The target is 2-amino-4-hydroxy-6-hydroxymethyldihydropteridine pyrophosphokinase from Nitrospinaceae: MPETIFIGLGSNLKQPAHNLYTAFVALSKIEGMYSPLLSPLYKTSPFGVQDQPDFINAIAQFQTTLEPRTVLNALLDIEIKMGRVRKEKWGPRLIDLDLLFFGDQTIDEDGLKVPHPGIAERDFVLIPMMDIAPDWIHPTYAKSISELVTQLDGTSTINRIESDR

The starting nanobody, numbered sequentially rather than by an antibody scheme, is: QVQLQESGGGSVQPGGSLTLSCAASGYSYRITLQGWFRQAPGKENEGVAAIDENGDSKTYADSVKGRFTISRDNAKDTVYLRMNSLKPEDTAIYYCASIERLPGSGVFALYWGQGTQVTVSS

In silico complex, binder last:
């Protein structure tokens, strides 16, 4: 049975918006991943971080017939193929892809945690999720995305990027 | 419903040139991002080039930089990929992909063309 899943996309290197679109299209070509939707893109300026460019974030939604571990491995493969700015072992990646939700499942295995930890505190997940699935229920908290948004602190800055620029 | 039609594929010798076209129709907004992807036999999809709505932001895969040029004609709702100095490793089915902003929500929908074959052979 197909499951609705959500994947977080983030980039702050080179051409971040292009990186997100490239990753989104790559995800769409995976056999067993259907009905792609991508939220609007958002720019975040992490408070107190002086040495990093702003992040561009978005949420992708799919229907999938794949197992959670298979999806996770596909995300990691795309991150590797898109590469890093430097060849350092811990150097920044061009794209970060996170498996956020996998239907209503709760999974806590080595290297696979679903729902992704910390969603309830992350404006760069919750705000874009409002555009795509505001009524989606976080299975751990039994709360909708819209309810979780009301619990965010007011200190973050996140801005929707319009399509024209 | 958005439809994408590729054209311009064919066979050429190494060093040759081709221009691919991707014509879009049936959308309610302008196409926000359009790009070309390719799949060679037995290989995974590779992003080749992308262009934003106004043509201001263009990106290319490292493997094609300096050889391929993406452009768009918004009056014709068409995106072009000019491919110069073609190599045998450029042989693939080339797909146009478009991301359209949906009205109201601002969510993006993804559309694919049917693909056009490019063959570079000695």

All structures and binding outcomes here are computed predictions, not measurements.

The nanobody's Arg101, in CDR3, sits near a like charge, target Arg160. Should I worry that Arg101→Thr might harm binding?

Yes, binding is predicted to worsen, so the starting design remains the parent sequence. The variant cannot be placed reliably on the target, which leaves the cost of removing this apparent repulsion unexplained.

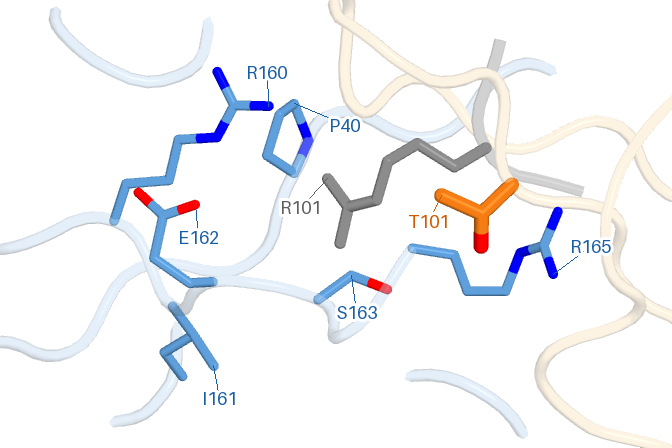
Arg101→Thr near target Arg160 and Glu162, with the old side chain gray, the new one orange and target residues blue. Here and below, any dashes link polar atoms that lie close in one sampled model; some don't hold up in repeat predictions, and the text doesn't count them.

Leu110 in CDR3 rests against target Phe24, Val25 and Pro36. Is the Leu110→Glu variant worse at binding than the parent sequence?

Yes, it is predicted to be far worse, and leucine stays. No dependable pose emerges, but burying a carboxylate against this nonpolar patch would probably be costly.

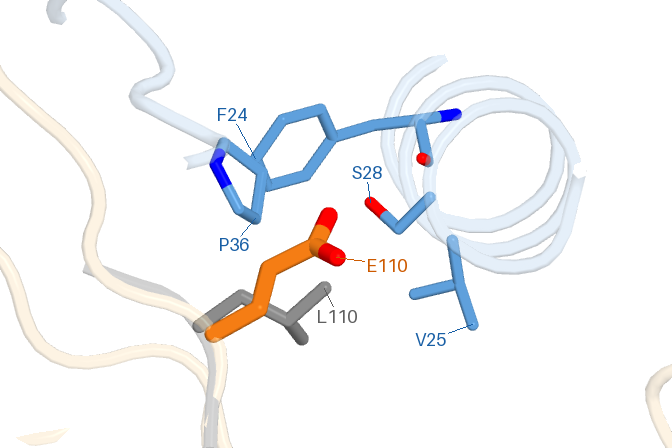
Leu110→Glu, overlaid on the parent's pose, with target Phe24, Val25 and Pro36.

Leu33 in CDR1 lies against target Tyr21. Does the Leu33→Lys variant bind the target less well than the parent sequence?

Yes, modelled binding is much poorer, and the mutation is dropped. The binding geometry is uncertain, though a long, charged side chain may fit badly beside this aromatic ring.

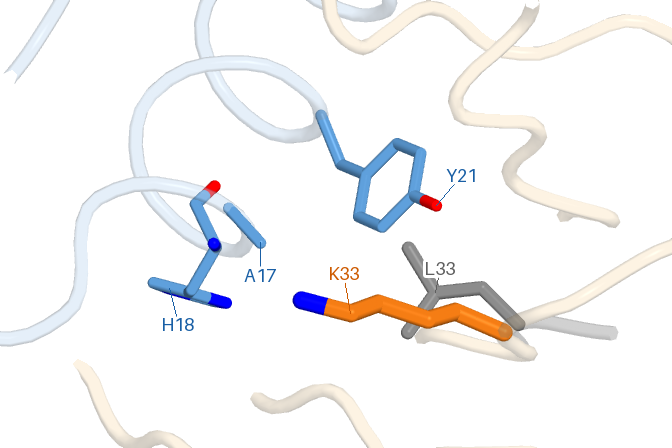
Leu33→Lys, overlaid on the parent's pose, with target His18 and Tyr21.

Val107 in CDR3 contacts target Leu37 and Ile132. What is the expected affinity change for Val107→Tyr?

A large decrease is expected, so valine is retained. The model finds no convincing arrangement, perhaps because tyrosine is too bulky for the space beside these aliphatic residues.

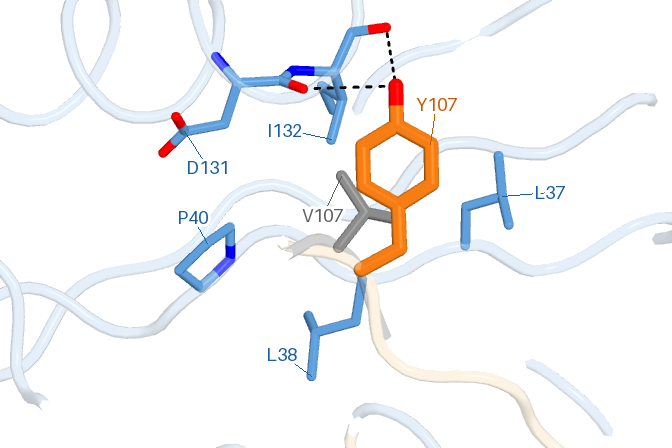
Val107→Tyr beside target Leu37 and Ile132.

Asp56 in CDR2 lies against target Arg165 and forms a salt bridge with it. Should I expect Asp56→Glu to boost binding?

No, expect little change, and the parent sequence stands. The longer glutamate holds no stable contact with the target, suggesting that this salt bridge contributes little.

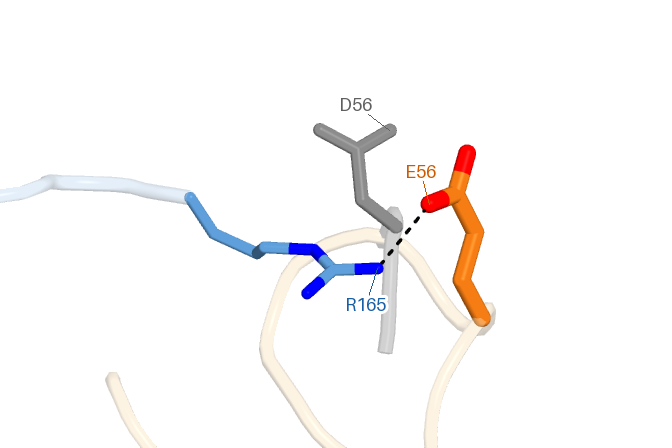
Asp56→Glu with target Arg165.

The nanobody's Leu33 still leans on target Tyr21. Is there reason to fear that Leu33→His might wreck binding?

Yes, binding is predicted to fall sharply, and the variant is set aside. Without a trustworthy pose, the contacts cannot explain why histidine fares poorly in this sequence.

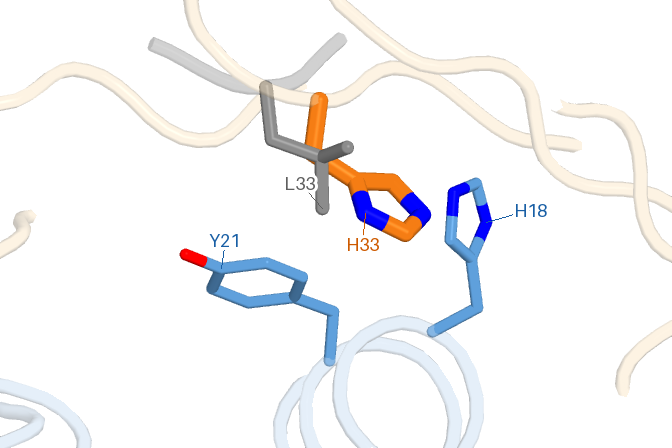
Leu33→His beside target His18 and Tyr21.

Ala109 in CDR3 only grazes target Leu37. Is the Ala109→Thr variant a poorer binder than the parent sequence?

No, it is predicted to be better, and it becomes the parent sequence. Threonine hydrogen-bonds to the backbone of target Pro36, which plausibly helps anchor CDR3. Elsewhere, the nanobody's Thr32 gains contact with target Tyr21.

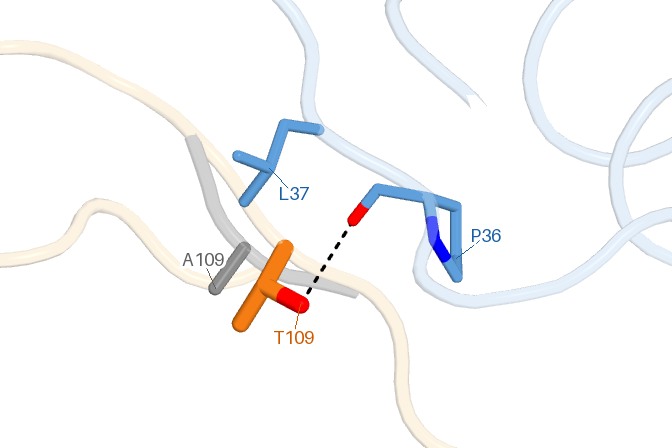
Ala109→Thr with target Pro36 and Leu37.

With the nanobody's Thr109 hydrogen-bonded to the backbone of target Pro36, is the Thr109→Ser variant worse at binding the target?

Yes, predicted binding weakens, so threonine stays. Serine also has a hydroxyl, yet it merely brushes target Pro36 and Leu37. Threonine's extra methyl group may help orient the hydroxyl or fill space.

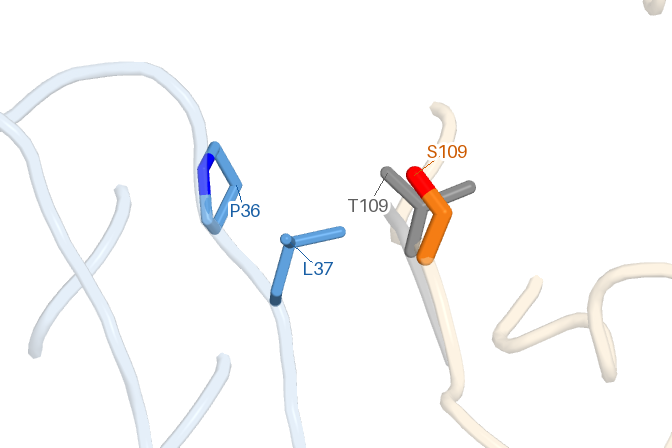
Thr109→Ser with target Pro36 and Leu37.

Ser57 in CDR2 contacts target His18. In CDR3, Gly106 skims target Ser39, Pro40 and Arg160, and Thr109 bonds to the backbone of target Pro36. What affinity change is expected from Ser57→Pro, Gly106→Gln and Thr109→Arg together?

A decrease is expected, and none is kept. Gln106 reaches target Pro40 and Arg160, but Pro57 has no lasting contact and Arg109 lacks the hydrogen bond. The nanobody shifts, parting its Thr32 from target Tyr21 and its Ile99 from target Phe24 and Val25. These losses probably outweigh the gain, though no single mutation can be blamed.

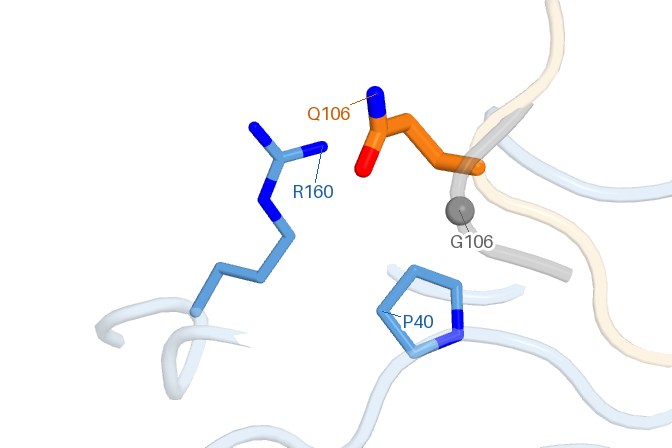
Gly106→Gln beside target Pro40 and Arg160.

Phe108 in CDR3 sits against target Leu38 and Ser39, sharing a backbone-to-backbone hydrogen bond with Leu38. Should I expect Phe108→His to strengthen binding?

Yes, a large boost is predicted, and this is the new parent sequence. Histidine keeps that bond, adds hydrogen bonds to target Tyr21 and the backbone of Leu38 and Ser39, and nestles among Tyr21, Leu38, Pro40 and Leu41. Its polar ring probably satisfies groups that a phenyl ring cannot. The nanobody's Arg101 also gains a salt bridge to target Glu162, and its Gly104 backbone bonds to target Arg160, although its Thr109 loses the hydrogen bond to target Pro36.

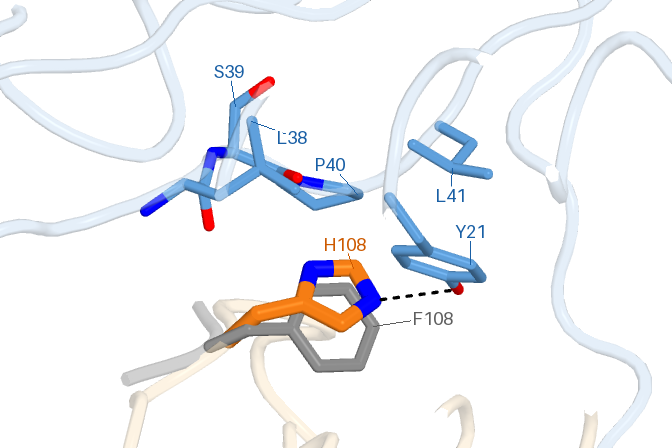
Phe108→His among target Tyr21, Leu38, Ser39, Pro40 and Leu41.

The nanobody's Gly106 lightly touches target Ser39, Pro40 and Arg160. Should I be concerned that Gly106→Leu might damage binding?

Yes, binding is predicted to decline, so glycine remains. Leucine meets target Pro40 and Arg160, but the pose moves. The nanobody's Thr109 regains its bond and its Glu44 presses against target Lys81, while its Ser57 and Thr59 lose hydrogen bonds to target Gln15 and His18, respectively. Added bulk here seems to disturb CDR2's grip.

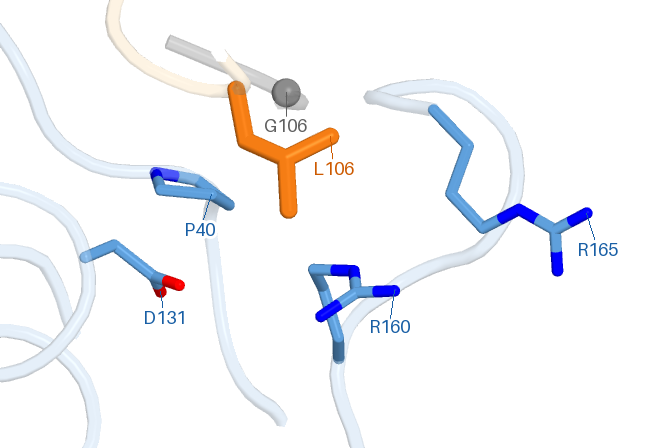
Gly106→Leu near target Pro40 and Arg160.

In CDR1, Thr32 contacts target Tyr21, and Leu33 contacts target His18 and Tyr21. Asp52 in CDR2 just reaches target His18. Is a variant with Thr32→Val, Leu33→His and Asp52→Asn worse at binding than the parent sequence?

No, it is predicted to be better, and all three mutations carry forward. Val32 stays on target Tyr21, His33 lies against target Tyr21 and Thr22, and Asn52 remains marginal. Framework Phe37 gains contact with target Lys29. Given its earlier result alone, His33 apparently depends on context, whether its companion mutations or the CDR3 changes adopted since. The gain cannot be assigned to any one mutation.

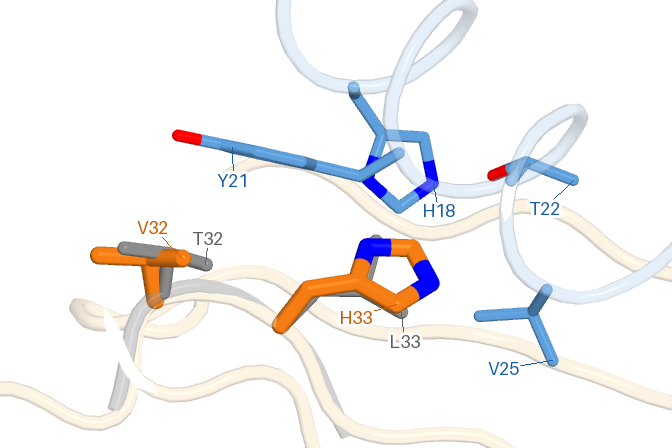
Leu33→His and Thr32→Val with target His18, Tyr21 and Thr22.

In this new parent sequence, Gly106 still skims target Ser39, Pro40 and Arg160. Is the Gly106→Leu variant worse at binding the target here?

Yes, it is computed to be far worse and is discarded. Leucine contacts target Pro40, but the nanobody loses hydrogen bonds from Arg101 to the backbone of target Ile161 and from the Gly104 backbone to target Arg160. Its Thr59 also stops packing against target His18. The loop may need glycine's small size or flexibility.

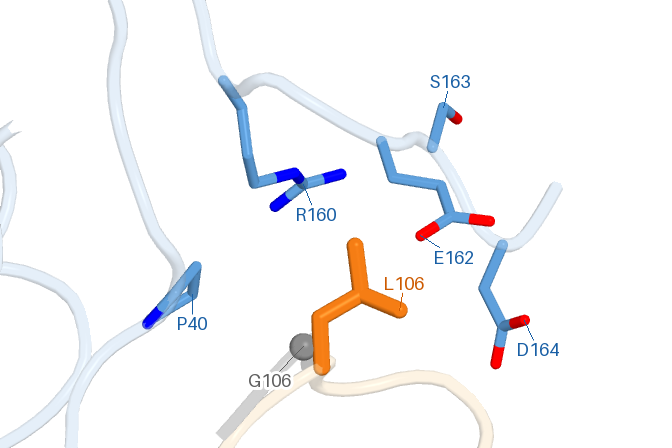
Gly106→Leu with target Pro40, Arg160 and Glu162.

In CDR3, Ile99 contacts target Tyr21, Phe24 and Val25; Val107 contacts target Leu37 and Ile132; and Leu110 contacts target Phe24, Val25 and Pro36. How is affinity expected to change with Ile99→Val, Val107→Thr and Leu110→Val?

An increase is expected, and the variant becomes the parent sequence. Both new valines give up target Val25 but keep their other partners, while Thr107 makes only glancing contacts. The nanobody gains hydrogen bonds from Thr109 to the backbone of target Pro36 and from Trp112 to target Ser28, and its His33 reaches target His18. Its Phe37 and His108 lose contact with target Lys29 and Pro40, respectively. Smaller side chains may let the surfaces settle together, but the individual effects cannot be separated.

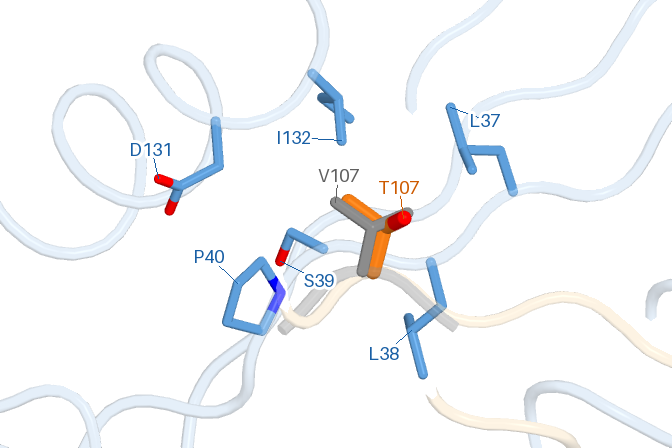
Val107→Thr with target Leu37, Pro40, Asp131 and Ile132.

Pro103 in CDR3 has no persistent contact with the target. Should I expect Pro103→Arg to improve binding?

No, predicted binding is about the same, and proline stays. Arginine finds no stable partner either, which probably explains the indifference.

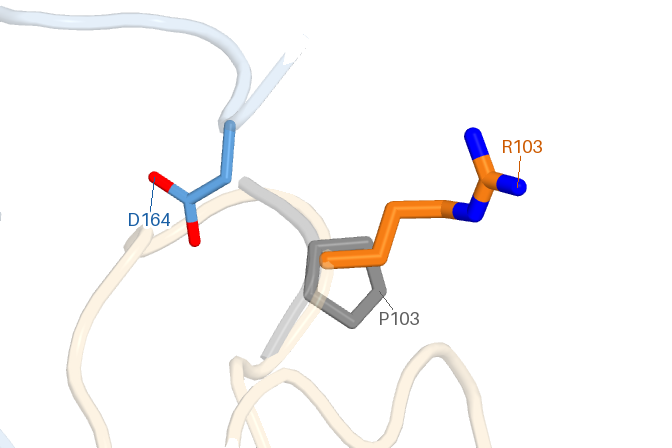
Pro103→Arg with target Asp164.

The best design overall carries Thr32→Val, Leu33→His, Asp52→Asn, Ile99→Val, Val107→Thr, Phe108→His, Ala109→Thr and Leu110→Val. It has a confidently modelled interface and is predicted to bind far better than the start: QVQLQESGGGSVQPGGSLTLSCAASGYSYRIVHQGWFRQAPGKENEGVAAINENGDSKTYADSVKGRFTISRDNAKDTVYLRMNSLKPEDTAIYYCASVERLPGSGTHTVYWGQGTQVTVSS

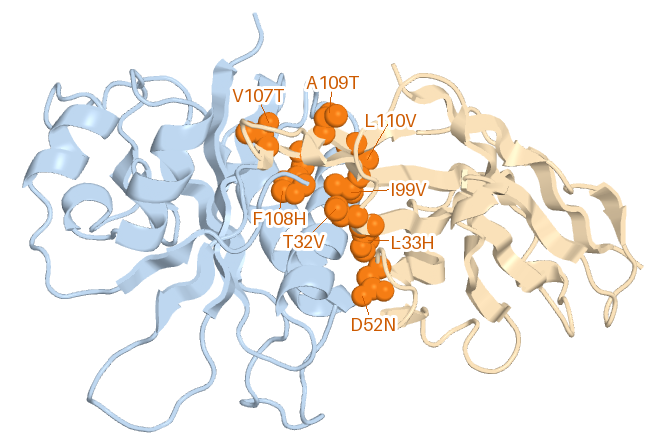
The final complex, with the target pale blue, the nanobody pale orange and mutated side chains as orange spheres.

The predictions favor a binder that covers the target helix bearing Tyr21, Phe24 and Val25 while hydrogen-bonding to the target backbone from Pro36 to Ser39. The clearest preferences are histidine at binder position 108, which both packs and bonds, and threonine rather than alanine or serine at 109. Compact nonpolar side chains suit 32, 99 and 110, although these valines are tested only alongside other mutations. Framework Phe37 and Trp112 cover target Val25. Polar contacts complete the interface, joining binder Ser57, Thr59, Glu44 and Arg101 to target Gln15, His18, Lys81 and Glu162, respectively.

The predictions also favor keeping the binder's Gly106 and Arg101, and avoiding a large ring at 107, glutamate at 110 and lysine at 33. Histidine at 33 is acceptable only in a suitable context, while the mutations tried at 56 and 103 make little modelled difference.